# Fitting a minibinder to a CheX-like domain

The site on this chemotaxis phosphatase CheX-like domain-containing protein, from Thermohalobacteraceae, posed a mixed chemical problem. Flexible, greasy methionines lay beside a charged glutamate, glycines that offered only backbone, and a stretch of strand. A 71-residue helical minibinder had to cover the nonpolar surface without leaving polar groups stranded. Nothing was measured in a laboratory: all structures and binding effects here are model predictions.

Target sequence: MKEELVKPFVKSGKEIISQVANIEVTQKDFYFKKEVVLKDNIGIIIGMTGTLKGQVVISLTEDIAKKIASNMMGGMPVAVLDEMAKSAICELGNMILGNAAVGLYDFGASVDITPPSVLQGNHMVYTSSSPEIMCVPFEIEENQIELNLLLEK

Starting binder: MTDKEKVELFKKDLKAFLEEAKKEGYSEKEAKRDAFFLFLEFRKKYAERNIRLYLGMLKEFLKVLDEYFER

This is the structural model for those sequences.
Amino acid sequence: MKEELVKPFVKSGKEIISQVANIEVTQKDFYFKKEVVLKDNIGIIIGMTGTLKGQVVISLTEDIAKKIASNMMGGMPVAVLDEMAKSAICELGNMILGNAAVGLYDFGASVDITPPSVLQGNHMVYTSSSPEIMCVPFEIEENQIELNLLLEK
Amino acid sequence: MTDKEKVELFKKDLKAFLEEAKKEGYSEKEAKRDAFFLFLEFRKKYAERNIRLYLGMLKEFLKVLDEYFER
């Protein structure tokens, strides 16, 4: 897997989380892992097709998801992840991947994205049959938002 | 209507909404909330499965909000 392909995702994640979710984050070095552990309760899954294929799984806590949804809706209080709040965090995922697609063209990769899905639960593990998962963590105080790239060879 | 024309329509409608919200005494939170809803409605109507148009709309959305709320 070409590590240089992570750069558009890193840049886009930081830009969108800062500008759209109004959350200041510290990007940490990416690393590889074999599975995505959704101990933080919320996963946003978006498919990619085209010359670069696979999935992106955004992992975050319910509290951070509520804060994101609230900020995207002008600061409206969000007590539970209802249908509108879930739509907001799905749109954050669309924004991150859509913005990353611009940078991917510079690396010769052309992608389309699929509609996002939201998983909510406890102790979920997400894998694919033979992934090399590249994880990009963005730290927020004592929590993180993770972009997990499950790219096909 | 071309993707460029759709982006300009969105920009025009967003700016018109924000100007009217100012006149009507909307709070900053109310204006931001309803601007986001306007973005979602345009995405559903015009930009479903069109990533290039979506990016144009997103850039204008962020730019207009920064200008409106930053002075």

At the start, the binder's second helix placed Phe36 and Phe37 against target Met73 and its neighbours, while Arg43 formed a salt bridge with target Glu91. The third helix ran along the target from Glu91 to Val102. Every change below was made in the binder, on the running best of the time.

## Trial 1: K29T

K29T left predicted affinity about the same. In the second helix, Lys29 had rested against target Gly74. Threonine kept that contact, hydrogen-bonded to the glycine's backbone and reached target Met76, but binder Phe39 lost touch with target Met95. Gain and loss may have cancelled, and the starting design remained the running best.

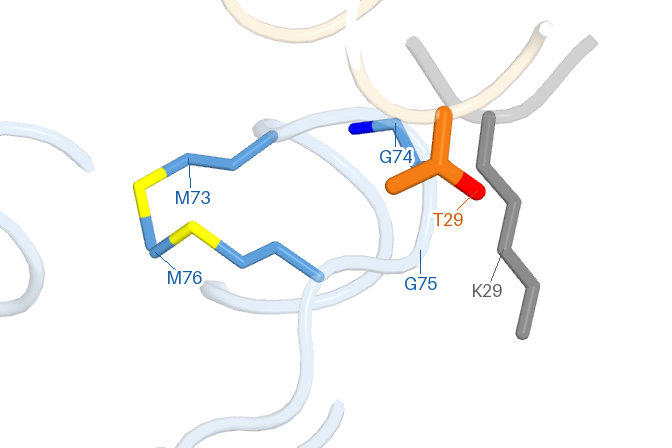
K29T beside target Met73, Gly74, Gly75 and Met76, with the old side chain gray, the new one orange and target residues blue. In every panel, a dashed line is a polar contact in that particular model; only those that persist from model to model count as bonds in the text.

## Trial 2: R33N, F39H, L40I and Y54H

With R33N, F39H, L40I and Y54H, the design ranked worse and was set aside. No reliable binding arrangement emerged. Binder Arg33 had lain against target Met73, and Phe39, Leu40 and Tyr54 had surrounded target Glu91, with both rings also touching Met95. Smaller, more polar side chains may have covered the methionines poorly, though no single change could be blamed.

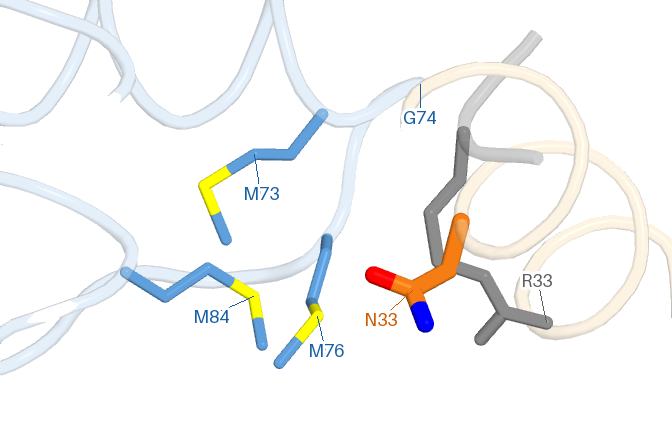
R33N with target Met73, Gly74, Met76 and Met84.

## Trial 3: K32L, R43Q, L55I and L58V

Together, K32L, R43Q, L55I and L58V were predicted to weaken binding and were dropped. The model could not place this binder with confidence. Glutamine lacked the charge that had paired binder Arg43 with target Glu91, and valine had less reach than Leu58, which had met target Met95. Either could have mattered, as could replacing Lys32 beside target Gly74 or Leu55 against target Gly98 and Val102.

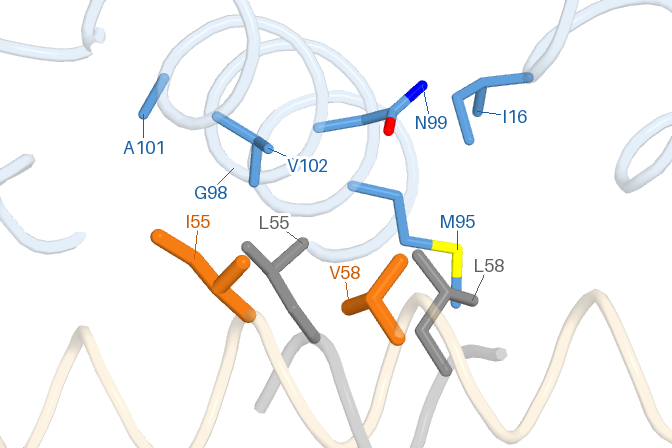
L55I and L58V near target Met95, Gly98, Asn99 and Val102.

## Trial 4: R33M and Y54N

Predicted affinity decreased with R33M and Y54N, so neither was kept. The docking was again uncertain. Binder Tyr54 had done two jobs, packing against target Glu91, Asn94 and Met95 while hydrogen-bonding to Glu91 and the Met95 backbone. Asparagine was probably too short to do both, but losing Arg33 from beside target Met73 may also have contributed.

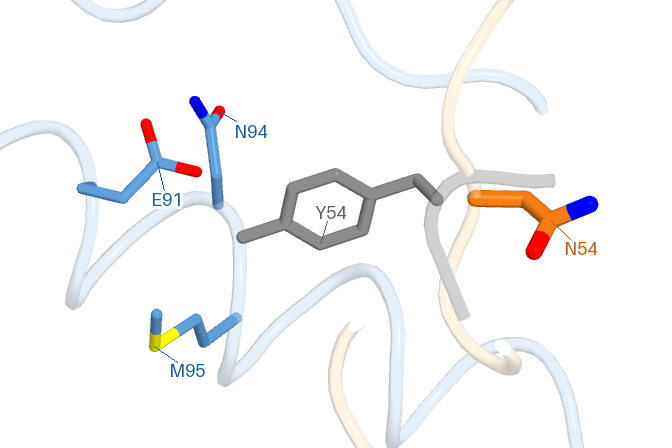
Y54N, with the variant overlaid on the earlier design's pose, beside target Glu91, Asn94 and Met95.

## Trial 5: I51Q

I51Q ranked far better and became the running best. Ile51, in the third helix, had simply leaned on target Gly98. Glutamine instead reached the target's strand, hydrogen-bonding to the backbone of Val111 and Ile113 and packing against Asp112. A side-chain amide can both donate and accept hydrogen bonds, which suits exposed strand backbone and likely explained the gain from this lone change.

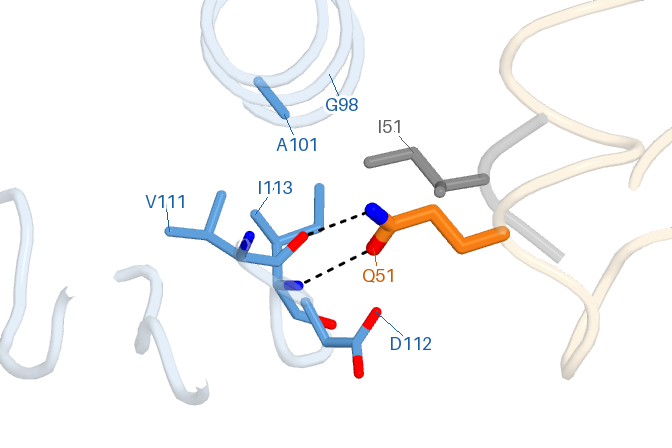
I51Q with target Gly98, Ala101, Val111, Asp112 and Ile113.

## Trial 6: K32R and D66K

K32R and D66K were predicted to strengthen binding, and both were carried forward. In the running best, binder Lys32 now hydrogen-bonded to target Asn22. Arginine packed against that residue and bonded to the backbone of target Gln19, a role suited to its broad guanidinium group. Binder position 66 only grazed Gln19 before and after, while binder Glu70 gained a hydrogen bond to it. The added polar contacts may have helped, but the credit could not be divided.

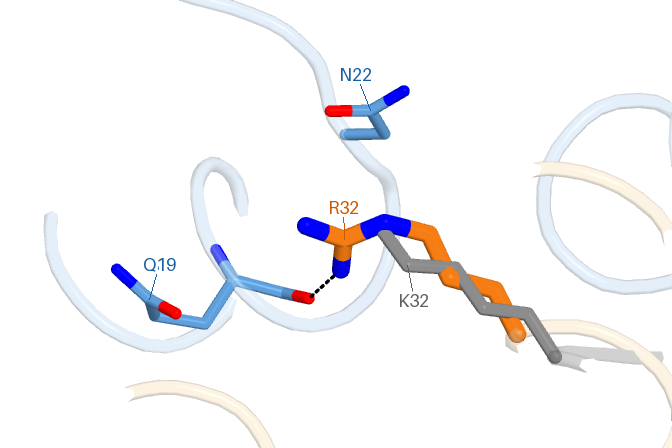
K32R beside target Gln19 and Asn22.

## Trial 7: F39H

F39H alone caused a large decrease in predicted affinity and was rejected. Binder Phe39 had packed against target Met95, and with histidine the model found no dependable complex. Phenyl rings pair well with methionine's polarizable sulfur and nonpolar chain. The smaller, more polar imidazole was apparently a poor substitute.

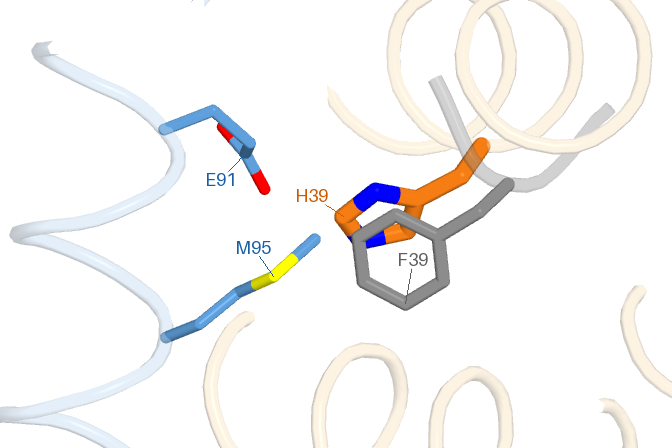
F39H with target Glu91 and Met95.

## Trial 8: F61Y and E70N

The pair F61Y and E70N ranked about level with the running best, which stayed in place. Binder Tyr61 kept phenylalanine's contact with target Met95 and added target Val20, and binder Phe39 picked up target Glu91. The shorter Asn70, however, lost glutamate's hydrogen bond to target Gln19. Extra packing may have offset that loss.

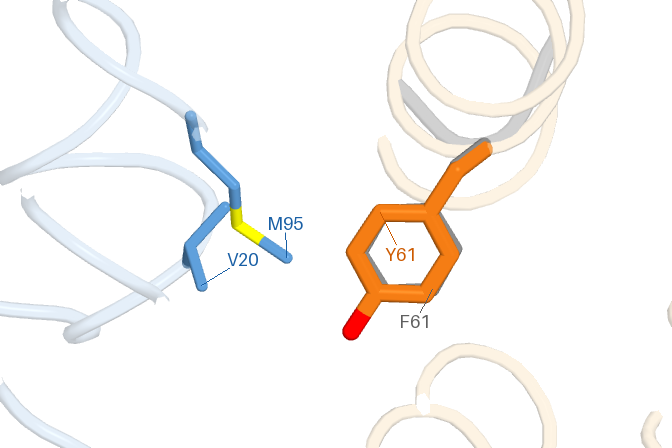
F61Y beside target Val20 and Met95.

## Trial 9: K29N, L40M, L55I and V64L

Predicted affinity increased with K29N, L40M, L55I and V64L, making this the running best. Binder Asn29 and Met40 kept their predecessors' contacts with target Gly74 and Glu91, respectively. Ile55 held target Gly98 but gave up Val102, and position 64 still had no lasting target contact. Binder Phe39 and Tyr54 gained packing against Glu91, while Glu70 lost its bond to target Gln19. A closer fit around the glutamate was a possible cause, though no change was isolated.

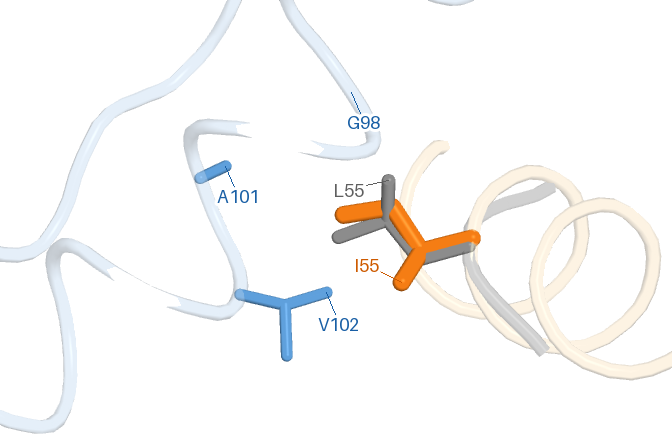
L55I with target Gly98, Ala101 and Val102.

## Trial 10: F36H and R43K

F36H with R43K ranked worse and was discarded. Binder Phe36 had nestled among target Met72, Ala88, Glu91 and Met95, whereas histidine only brushed the methionines and glutamate. Binder Phe37 also lost target Met73, and Phe39 lost Glu91. Since Lys43 preserved the salt bridge to Glu91, the polar ring in a largely greasy patch seemed the likelier cause.

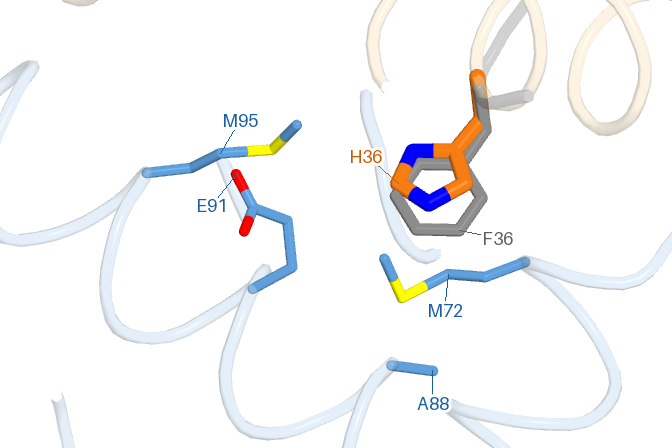
F36H among target Met72, Ala88, Glu91 and Met95.

## Trial 11: R33H, F36Y, F37L and F61I

Combining R33H, F36Y, F37L and F61I was predicted to weaken binding greatly, and the running best stood. No trustworthy placement was found. Every replaced residue had touched a target methionine: binder Arg33 and Phe37 met Met73, Phe36 met Met72 and Met95, and Phe61 met Met95. Removing aromatic rings while adding a hydroxyl at position 36 may have spoiled that fit.

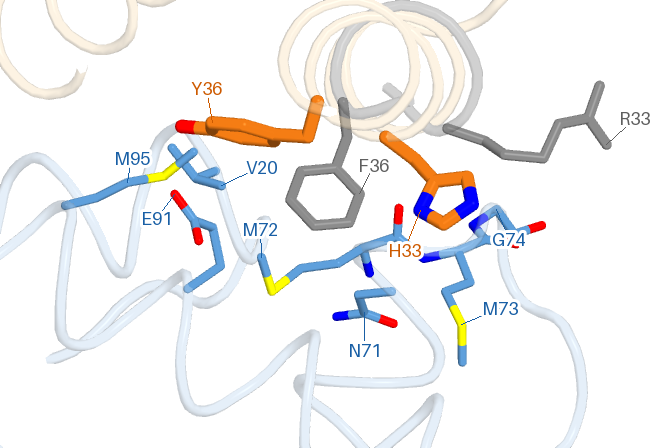
F36Y and R33H, with the variant overlaid on the earlier design's pose, near target Met72, Met73, Gly74, Glu91 and Met95.

## Trial 12: R32N and Q51W

R32N and Q51W made little difference to predicted affinity and were not adopted. Binder Asn32 lost arginine's hydrogen bonds to target Gln19 and Asn22, although the backbone of binder Leu62 gained one to Gln19. Trp51 kept a bond to the backbone of target Val111, lost the one to Ile113, and spread over target Leu97, Gly98, Asp112 and Ile113. Tryptophan's broad ring and NH donor may have compensated for the losses.

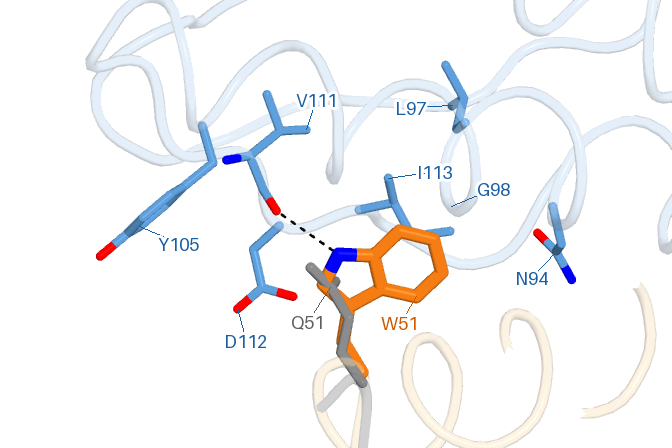
Q51W with target Leu97, Gly98, Val111, Asp112 and Ile113.

## Trial 13: D3N

After D3N the ranking was essentially unchanged, and Asp3 was retained. Neither side chain at this position in the binder's first helix made lasting contact with the target, so removing the charge probably had little to act on.

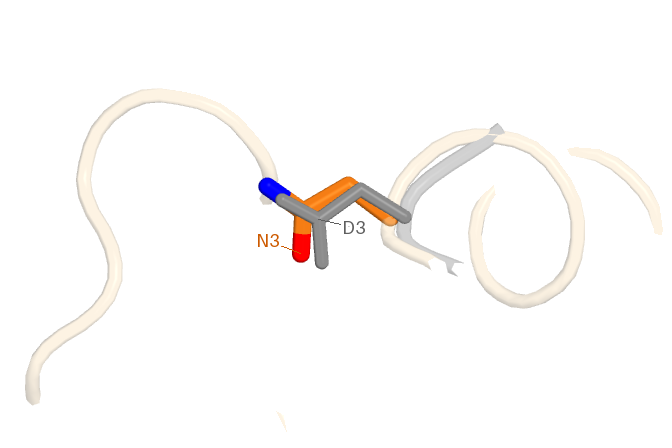
D3N, with no target residue near enough to be drawn.

## Trial 14: E28I, R32K, F37Y and L58I

The set E28I, R32K, F37Y and L58I decreased predicted affinity and was left behind. Binder Ile28 lost a faint contact with target Asn22, and Lys32 bonded to Asn22 but not to the target Gln19 backbone. Tyr37 still met target Met73, and Ile58 still met target Met95, Gly98 and Asn99, but binder Phe36 lost target Ala88. These losses may have outweighed new contacts with target Glu15, including a salt bridge from binder Lys66.

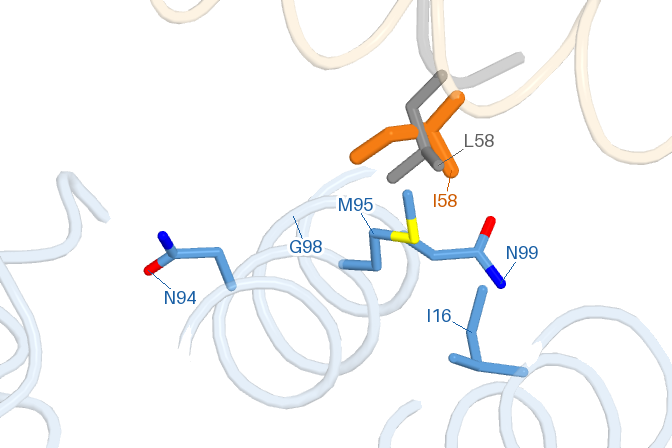
L58I near target Ile16, Met95, Gly98 and Asn99.

## Trial 15: F39S and L62I

F39S and L62I ranked far worse, and neither was kept. The binder settled in a different orientation. Ser39 made no steady contact where phenylalanine had covered target Glu91 and Met95, and binder position 62 moved from target Ile16 to Met72. Given the F39H result, losing the phenyl ring was the likelier cause.

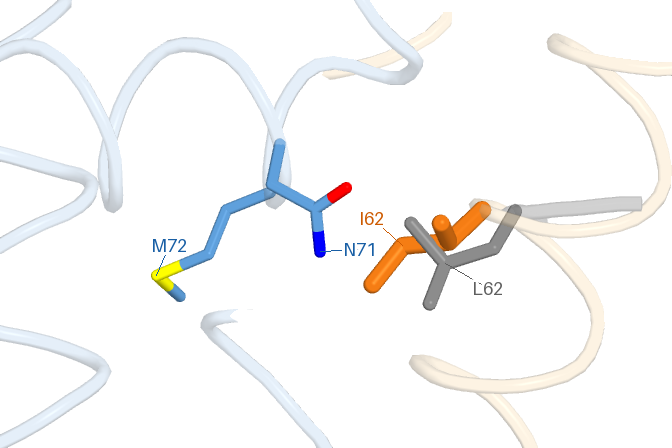
L62I, with the old binder overlaid on the new pose, beside target Asn71 and Met72.

## Trial 16: L53V and L65T

L53V and L65T increased predicted affinity and entered the running best. Neither new side chain in the third helix held a steady target contact, and only Leu65 had grazed the target before, at Gln19. The backbone of binder Leu62 gained a hydrogen bond to Gln19, while binder Arg33 lost target Gly74 and Tyr54 lost its packing on target Glu91. These contacts did not clearly explain the improvement.

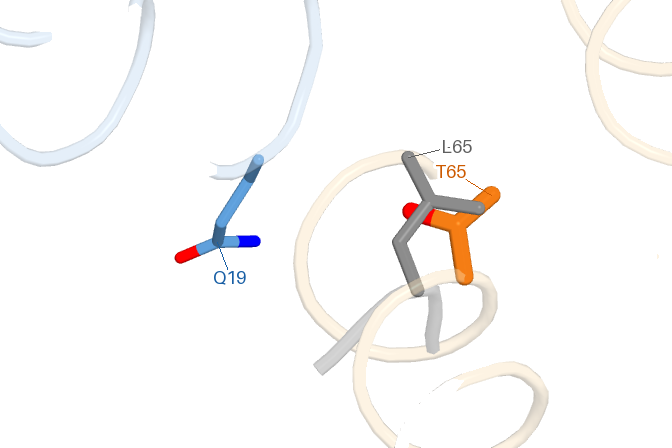
L65T near target Gln19.

## Trial 17: F39I and K66L

F39I and K66L were predicted to weaken binding sharply and were rejected. The model could not settle on a complex. Binder Phe39 had lain against target Glu91 and Met95, and Lys66 against target Gln19. Isoleucine is nonpolar but branched rather than flat, so greasiness alone may not have sufficed at position 39, although K66L could have shared the blame.

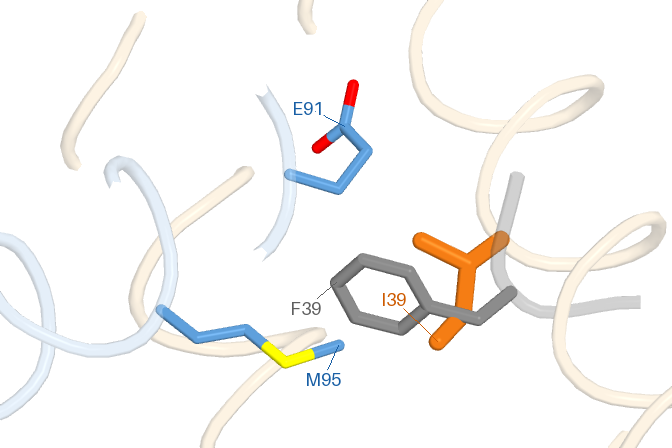
F39I with target Glu91 and Met95.

## The final design

The best design overall came from trial 16 and carried K29N, K32R, L40M, I51Q, L53V, L55I, V64L, L65T and D66K. It ranked far better than the start, and its interface was predicted with confidence.

Final binder: MTDKEKVELFKKDLKAFLEEAKKEGYSENEARRDAFFLFMEFRKKYAERNQRVYIGMLKEFLKLTKEYFER

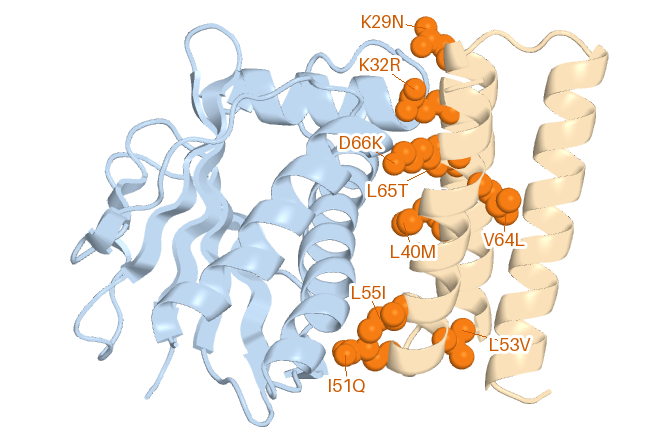
The whole final complex, with the target pale blue, the binder pale orange and side chains that differ from the start as orange spheres.

## What this target wants from a binder

The predictions favored nonpolar cover for target Met72, Met73 and Met95, supplied by binder Phe36, Phe37, Phe39, Leu58 and Phe61. The evidence was clearest for Phe39, since every variant that replaced it ranked worse, including one with no other change. Around target Glu91, the best designs kept a positive charge at binder position 43 and a hydrogen-bonding tyrosine at 54, though neither was tested alone.

At the edges, the predictions favored long side chains able to bond to target backbone. Glutamine at binder position 51, reaching target Val111 and Ile113, gave the clearest gain. Arginine at 32, reaching target Gln19, had support only from combined changes.

The predictions argued against histidine or small side chains in place of the central aromatic rings, and against reshaping many methionine contacts at once. New contacts at the rim did not guarantee a better ranking, particularly when packing at the centre was lost.